Researcher: The target is a DNA-binding PadR family transcriptional regulator from Actinomycetes, possibly one domain of it. All structures and rankings discussed here come from computation; none has been measured.

Target sequence: MGGGPRMTIPTRLVLEALVGASDRELYGVEIGELATLRSGTVHPILARLEGVGWLTSRWEEIDPQVEGRPPRRYYRLTAEGAVAARAALARAHRPAVAWLRPQVGET

Starting antibody, heavy and light variable domains, each chain numbered sequentially: VH: EVKLQQSGAELVKPGASVKLSCTASGFTLTRYNMHWVKQRPGQGLEWIGRIYPRAGYTKYDPKFQGKATITVDMYSNIAYLRLTSLTSEDTAVYYCGRGYPYLGIDLWGAGTTVTVSS VL: DIELTQSPSSVPVTLGESVSISCRSSTSSDSLALALALYWFLQRPGQSPQLLIYYASNRESGVSDRFSGSGSGTDFTLRISRVEAGDFGVYYCLQDTLIPFTFGSGTKLEIK

In silico complex, binder last:
């Protein structure tokens, strides 16, 4: 496994959404909607992805009084993260263990 | 039975618009990018753009900004390419293609020929 | 934009021979990304393109093991062993790591 996050199903869904949105900035609610995951599942994944350098984030620059809401935290894949995420998703979809053919003993 | 079925050939006049369709059968568009690719007679392949249908996000080659618009109808499972202000340079075969956002284009339609003649 | 330059542009080949075709990217600043997201397609006469190789070296399901891809960085190669009649057509590389996605210039494989 190349030096990245564990490719759990929720992590794959988040990465797939980020790769599909590619160079767009998304905030946590948008990512959750695209990945069909709740906020409590999404945010720990985003933190881990940022921690390994696959994501970067910024806070929205707004006046909360004018907008009637707090600033959003926007995420985007780093250049390294876009490459690594796509490679990791491709491996998870078609794993290298295919070269080691499943044991076909008893069927 | 997994296939992309493209609409029929178009003969159009300069200055007109045309809308091409690409119907997915045997899968849904939800997790795929849908791409459009142009090939002029005797020439190579040019990527026009793609849509990520789940989010409705599009990206285009800058050469096609203002010329091409990619849309999708998720209910009917159809992707569209609209071309405007047609000139003879738009005479080409237009392919649709699908792929997961991380796997390029793994399935192609048969192409739609657009002929722009005065 | 990344330019992909294929060579040769055309190569005449006898059935049963082996051939290699090349795809090179335009800049080193993009080379690591291309190593992970480089694809090869065959377009047979009158047909739409068919995916052969993804991520430089992985064969698509159903593609003959006579096709193999290699390379990384800026230089990529498709090798075709024991060329058969169905292998003739135009070969294209594609990168889809940076927008706009770009196809190579094409290599026509034709009967000698």
């Amino acid at each position: 496994m190349g030096g990245g996050p564990r490719m759990t199903i929720p992590t794959r869904l988040v990465l797939e959404a980020l790769v599909g949105a590619s160079d767009r900035e998304l905030y946590g609610v948008e990512i959750g909607e695209l990945a069909t995951l709740r906020s409590g599942t999404v945010h720990p994944i985003l933190a881990r992805l940022e921690g390994v350098g696959w994501l970067t984030s910024r806070w929205e620059e707004i006046d909360p009084q004018v907008e009637g809401r707090p600033p959003r935290r926007y995420y985007r894949l780093t250049a390294e993260g876009a490459v690594a995420a796509r490679a990791a998703l491709a491996r998870a979809h078609r794993p290298a263990v295919a070269w080691l053919r499943p044991q076909v003993g008893e069927t | 039975e997994v296939k992309l079925q493209q609409s029929g050939a178009e003969l159009v006049k300069p200055g007109a618009s045309v809308k091409l369709s690409c119907t997915a059968s045997g899968f849904t568009l939800t997790r795929y990018n849908m791409h459009w690719v142009k090939q002029r007679p005797g020439q190579g392949l040019e990527w026009i753009g793609r849509i990520y249908p789940r989010a409705g996000y599009t990206k285009y080659d800058p050469k096609f900004q203002g010329k091409a618009t990619i849309t999708v109808d998720m209910y009917s499972n159809i992707a569209y390419l609209r071309l405007t202000s047609l000139t003879s340079e738009d005479t080409a075969v237009y392919y649709c293609g699908r792929g997961y956002p991380y796997l390029g284009i793994d399935l192609w339609g048969a192409g739609t020929t657009v002929t722009v003649s005065s | 934009d990344i330019e992909l330059t294929q060579s040769p542009s055309s190569v005449p080949v006898t059935l049963g021979e082996s051939v290699s075709i090349s795809c090179r990217s335009s800049t080193s600043s993009d080379s690591l990304a291309l190593a992970l997201a480089l694809y090869w397609f065959l377009q047979r006469p009158g047909q739409s393109p068919q995916l052969l190789i993804y991520y430089a070296s992985n064969r698509e399901s159903g593609v003959s093991d006579r096709f193999s891809g290699s390379g990384s960085g800026t230089d990529f190669t498709l090798r075709i062993s024991r060329v058969e009649a169905g292998d003739f057509g135009v070969y294209y590389c594609l990168q889809d790591t940076l927008i706009p996605f770009t196809f190579g210039s094409g290599t026509k494989l034709e009967i000698k």

The first step is a single mutation in CDR-L3, light T97N. How does it fare?

Modeller: It ranks much lower than the starting design, which stays the best design so far. Light T97 only grazes the target's V83 and R86, and N97 keeps just the faint touch on R86. Elsewhere, heavy P101 loses its backbone H-bond to R86 and light Y55 loses its packing on A87. Asparagine is more polar than threonine, which may suit the ground beside V83 less well, but so small a contact hardly accounts for so large a drop.

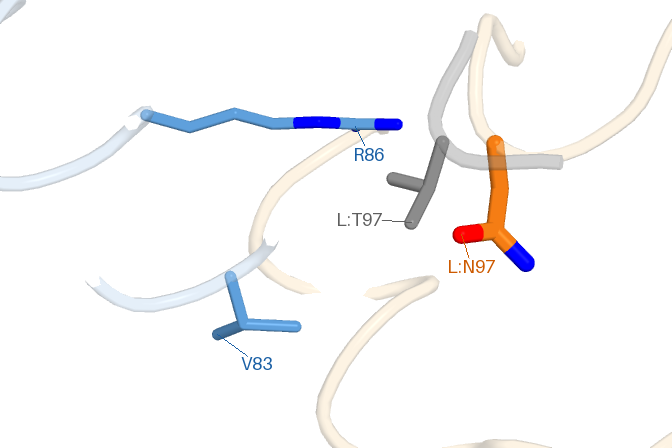
Light T97N beside the target's V83 and R86, with the old side chain gray, the new one orange and the target's residues blue. Each close-up shows one of several predicted models, with close polar atoms joined by dashes; the description keeps to bonds found in a majority of the models.

Researcher: The next step combines heavy R50T in CDR-H2, heavy P101Y in CDR-H3 and light Y54W in the framework. Where does that land?

Modeller: It ranks lower, so none of the three is kept. R50's side chain H-bonds to the backbone of the target's G20, while T50 has no lasting contact. P101 sits on V19 and G20 and makes a backbone H-bond to R86; Y101 leans on E16 instead. W54 still packs on R94 and adds W99. The whole antibody shifts, and heavy R54 comes off L34. Threonine is probably too short to do arginine's work, though the three effects can't be separated.

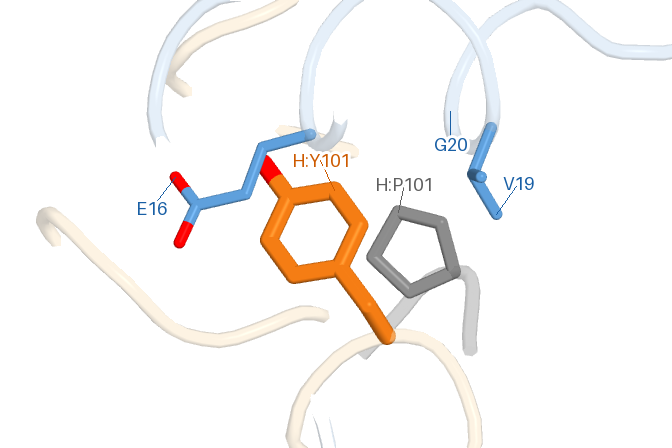
Heavy P101Y, drawn with the target's E16, V19 and G20.

Researcher: Now heavy Y102P in CDR-H3, with light L32T in CDR-L1 and light D96E in CDR-L3?

Modeller: This also ranks lower, and the starting design remains the best design so far. Heavy Y102 packs on the target's E16, R86, L89, A90 and H93, and H-bonds to H93. P102 keeps only L89, A90 and H93. Light D96 has a salt bridge and a backbone H-bond to R86, whereas E96 merely brushes it; light T32 just grazes V83. The pose moves as well. A likely factor is that proline lacks tyrosine's broad aromatic ring, but the step doesn't isolate it.

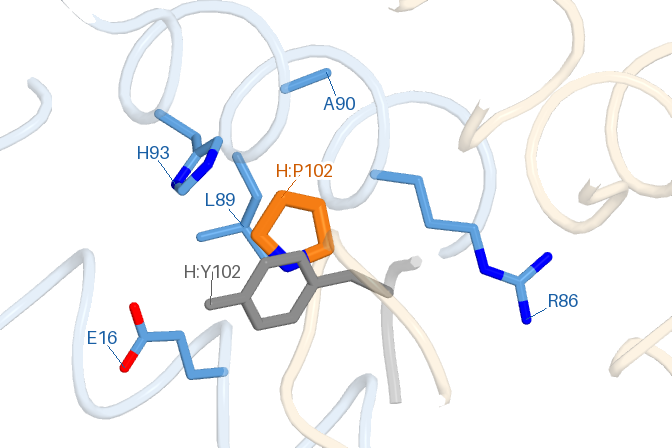
Heavy Y102P against the target's E16, R86, L89, A90 and H93.

Researcher: What about heavy L103D in CDR-H3 together with light A37Y in CDR-L1?

Modeller: The pair ranks lower and is dropped. Heavy L103 rests on the target's A90 and H93; D103 trades that for a salt bridge with R94. Light Y37 packs on R86, which A37 hardly reaches. In the shifted pose, P101's backbone H-bond to R86 disappears, although Y102 gains one. The new contacts seem not to repay the nonpolar packing given up at 103.

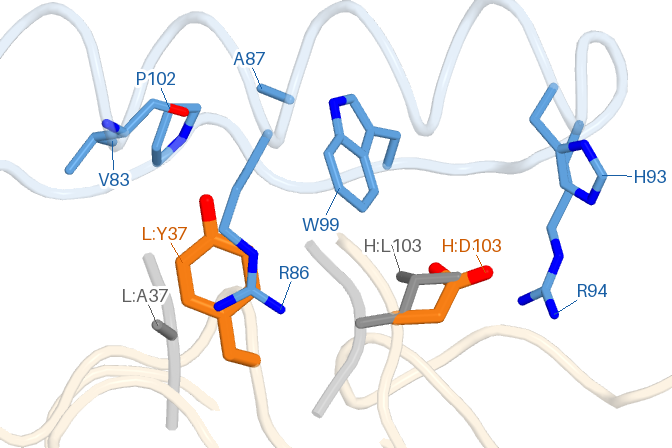
Heavy L103D and light A37Y, with the target's R86, H93 and R94 among the residues shown.

Researcher: Next come three heavy-chain mutations: R31Y in CDR-H1, Y52F in CDR-H2 and D106P in CDR-H3.

Modeller: Together they rank much lower. The model can't place this variant reliably, so only the old contacts can be read. R31 forms a salt bridge with the target's E16, Y52 packs on G20, and D106 lies close to R94 with little contact. Tyrosine at 31 can't supply arginine's positive charge opposite E16, which may be part of the problem.

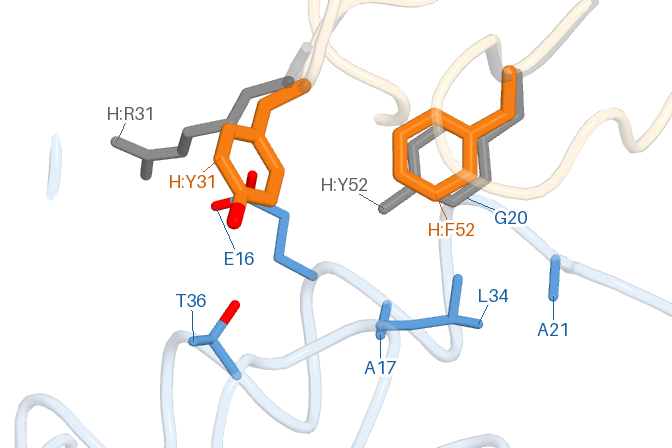
Heavy R31Y and Y52F laid onto the earlier design's pose, near the target's E16, G20 and L34.

Researcher: And heavy Y52H in CDR-H2 with heavy Y102M in CDR-H3?

Modeller: That ranks much lower too, again without a dependable placement. The change removes Y52 from G20 and Y102 from its broad patch on E16, R86, L89, A90 and H93. Both positions lose a tyrosine, so the blame can't be divided between them.

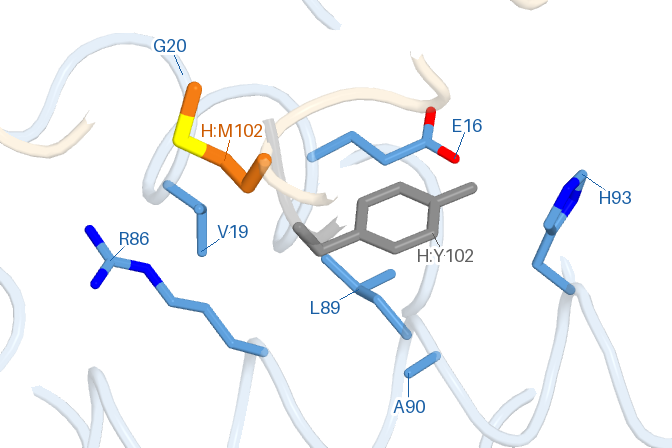
Heavy Y102M by the target's E16, R86, L89, A90 and H93.

Researcher: Then a lone mutation in CDR-H1, heavy N33Y?

Modeller: It ranks higher, and Y33 is carried forward in the new best design so far. N33 has no steady contact with the target. Y33's side chain H-bonds to the backbone of V19 and G20 and packs on G20. There are costs: A55 loses L34, K59 loses its salt bridge with D23, and Y102 loses its H-bond to H93. The larger, aromatic tyrosine presumably more than makes up for them.

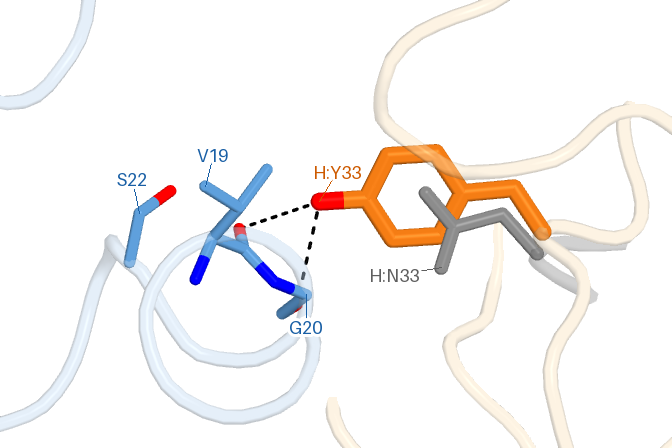
Heavy N33Y beside the target's V19, G20 and S22.

Researcher: With Y33 in place, what does heavy R50H in CDR-H2 do?

Modeller: It ranks much lower, so R50 stays. In the current best, R50 makes a salt bridge with the target's D23. The histidine variant has no trustworthy pose, but histidine is shorter and usually carries little positive charge, so it is likely a poorer partner for D23.

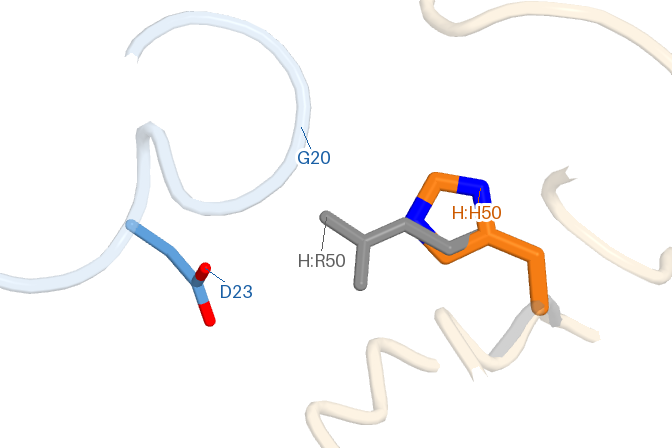
Heavy R50H laid onto the earlier design's pose, near the target's G20 and D23.

Researcher: The following step brings heavy R54P in CDR-H2, light A33L in CDR-L1 and light F101L in CDR-L3.

Modeller: This combination ranks higher, and all three mutations are carried forward. The contacts don't explain why. R54 packs on the target's L34, H-bonds to its backbone and also H-bonds to T36, while P54 scarcely meets L34. Neither light-chain position has steady contact before or after. K59 regains its salt bridge with D23, but D106 loses one with R94. No single mutation can take the credit.

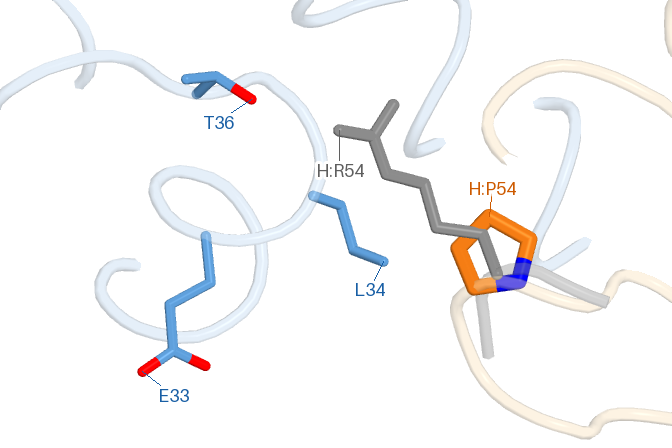
Heavy R54P with the target's E33, L34 and T36.

Researcher: From that design, how do heavy Y100R and Y102W, both in CDR-H3, do alongside light L33N in CDR-L1?

Modeller: They rank much lower. Y100 packs on the target's H93; R100 forms a salt bridge with E16 instead. W102 still covers E16, R86, L89 and A90 but gives up both its packing on H93 and its H-bond to it. Light 33 touches nothing steadily in either form. Losing aromatic contact with H93 may outweigh the added charge pair, though the mutations aren't tested apart.

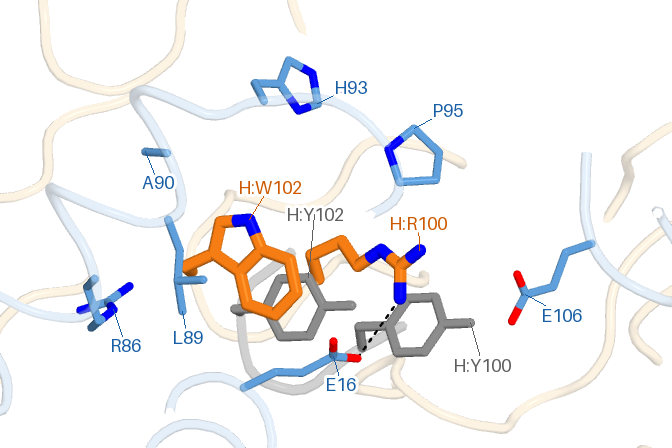
Heavy Y100R and Y102W around the target's E16, R86, L89, A90 and H93.

Researcher: Now heavy Y33H in CDR-H1, heavy Y52I in CDR-H2 and light Y39E in CDR-L1?

Modeller: The trio ranks much lower. H33 still packs on the target's G20 but lacks Y33's H-bonds to the backbone of V19 and G20. I52 leaves G20 for A21 and L34, and light E39 loses a faint touch on R86. The pose shifts, costing P101 its backbone H-bond to R86, even as R50 picks up a salt bridge with D23. Histidine's smaller size may limit its reach at 33, but the other two changes cloud the picture.

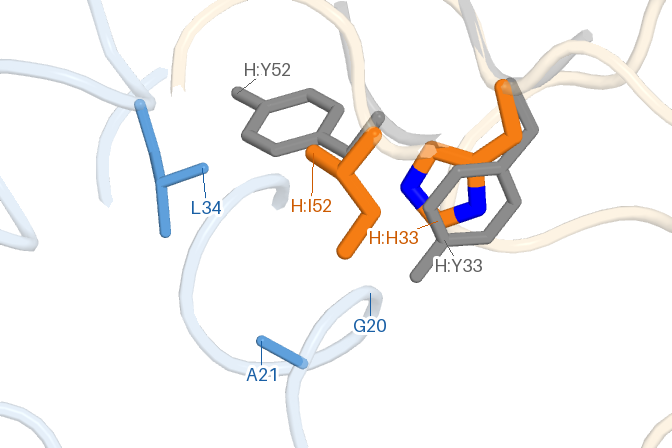
Heavy Y33H and Y52I, the old binder laid onto the new pose, with the target's G20, A21 and L34.

Researcher: Next, heavy A55I in CDR-H2 with light L32S in CDR-L1.

Modeller: This pair ranks higher, and both mutations join the best design so far. A55 barely reaches the target's L34. I55 packs on A21, R24 and L34, and its backbone H-bonds to R24. Nearby, Y52 adds A21, P54 settles on L34, and Y57 gains an H-bond to D23. Light 32 has no steady contact either way, so the larger nonpolar side chain at 55 is the likelier source of the gain, without being proven so.

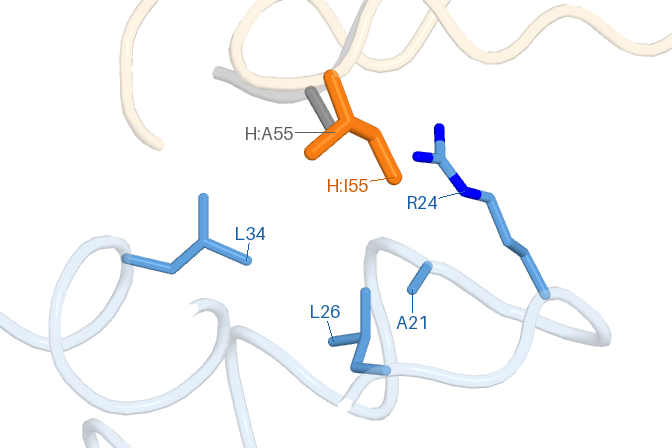
Heavy A55I among the target's A21, R24, L26 and L34.

Researcher: Heavy Y102W returns, this time with light L33I in CDR-L1. Does it fare differently here?

Modeller: It ranks level with the best design so far, which is left unchanged. W102 keeps E16, R86, L89 and A90 but loses Y102's H-bond to E16 and its packing on H93. Light I33 packs on V83 just as L33 does. The pose shifts and L103 comes off A90. Keeping a large aromatic at 102 and a nonpolar residue at light 33 probably preserves most of what matters.

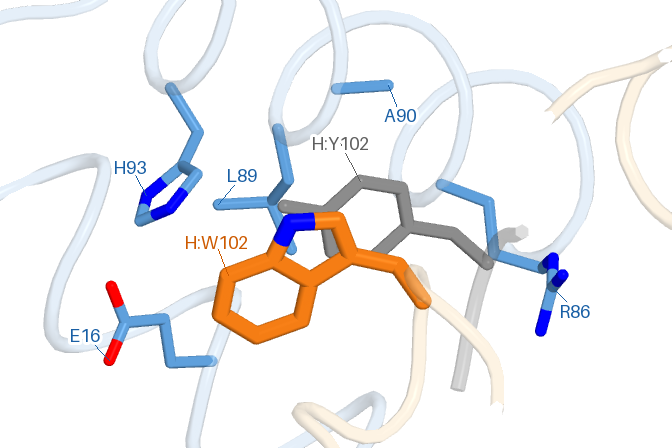
Heavy Y102W facing the target's E16, R86, L89, A90 and H93.

Researcher: And three heavy-chain mutations together: Y33H in CDR-H1, with Y100Q and Y102I in CDR-H3?

Modeller: They rank much lower. H33 holds its H-bond to the backbone of the target's G20 but not the one to V19. Q100 loses H93, and I102 retains only L89 from Y102's wide footprint. The pose shifts too. Three tyrosines go at once, and the lost aromatic surface plausibly hurts, in shares that can't be assigned.

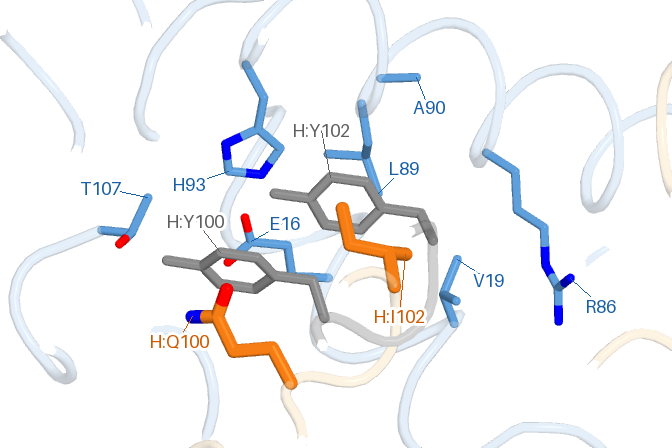
Heavy Y100Q and Y102I near the target's E16, R86, L89, A90 and H93.

Researcher: What follows from heavy Y57K in CDR-H2 plus heavy L103W in CDR-H3?

Modeller: A much lower rank, and no placement firm enough to interpret. In the best design so far, Y57 packs on the target's A21 and R24 and H-bonds to D23, while L103 packs on A90 and H93. Lysine puts a positive charge near R24, which may be unfavorable, but W103 could matter equally.

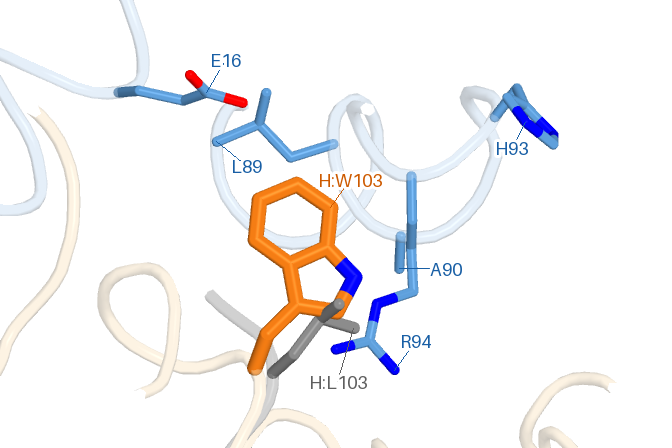
Heavy L103W by the target's L89, A90, H93 and R94.

Researcher: Then heavy P54F in CDR-H2, heavy L103N in CDR-H3 and light Y55I in CDR-L2?

Modeller: This ranks much lower. F54 still packs on the target's L34, so that contact survives. N103, however, only skims H93, and light I55 only skims R86 and A90, where Y55 packs firmly. With the pose shifted, heavy I55 also loses R24. Polar asparagine looks like a weak substitute for leucine at 103, though it isn't tested alone.

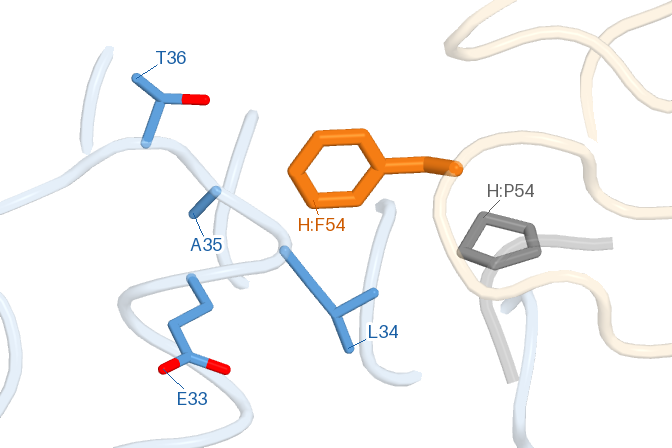
Heavy P54F with the target's E33, L34, A35 and T36.

Researcher: And heavy I55N in CDR-H2, by itself?

Modeller: It ranks much lower, so I55 stays. I55 packs on the target's A21, R24 and L34 and makes a backbone H-bond to R24; N55 just grazes A21, D23 and R24. Y57's H-bond and K59's salt bridge, both to D23, vanish as the pose shifts. Asparagine is smaller and polar, so it likely covers this nonpolar patch poorly.

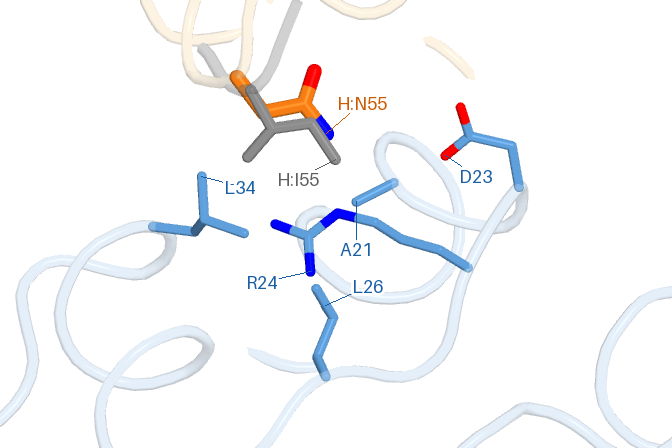
Heavy I55N with the target's A21, D23, R24 and L34.

Researcher: Which design is the overall best?

Modeller: The one carrying heavy N33Y, R54P and A55I with light L32S, A33L and F101L. It ranks much higher than the starting design.

Best design, heavy and light variable domains: VH: EVKLQQSGAELVKPGASVKLSCTASGFTLTRYYMHWVKQRPGQGLEWIGRIYPPIGYTKYDPKFQGKATITVDMYSNIAYLRLTSLTSEDTAVYYCGRGYPYLGIDLWGAGTTVTVSS VL: DIELTQSPSSVPVTLGESVSISCRSSTSSDSSLLALALYWFLQRPGQSPQLLIYYASNRESGVSDRFSGSGSGTDFTLRISRVEAGDFGVYYCLQDTLIPLTFGSGTKLEIK

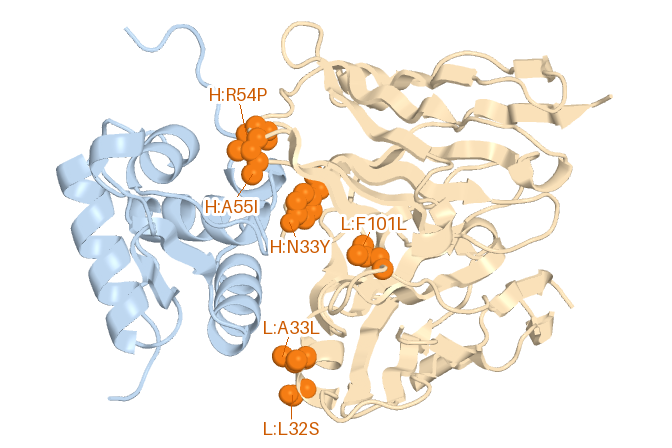
The whole complex, target pale blue and binder pale orange, with the side chains that differ from the start as orange spheres.

Researcher: What does this target want from a binder?

Modeller: The predictions favor a heavy chain that covers the G20–A21 helix end and the L34 patch. Heavy 33 favors tyrosine, which gains on its own. Heavy 55 favors a bulky nonpolar residue: isoleucine arrives in a winning pair, and asparagine alone ranks much lower. Heavy 50 favors arginine; histidine alone does badly. Y52 and Y57 look worth keeping, though their replacements are tested only in company. Proline at 54 is compatible with the best design, but its own effect is unknown.

In CDR-H3, the predictions favor a large aromatic at 102, over E16, R86, L89 and A90; tryptophan ranks level in one pairing and much lower in another combination. Y100 and L103 pack by H93, and every combination replacing either ranks lower. Charges suit particular spots: heavy R31 faces E16, heavy K59 faces D23, and light D96 faces R86. On the light chain, Y55 packs on R86 and A90, and T97 is best left alone. What the predictions disfavor is small or polar residues on the nonpolar patches, and new charge pairs bought with lost packing.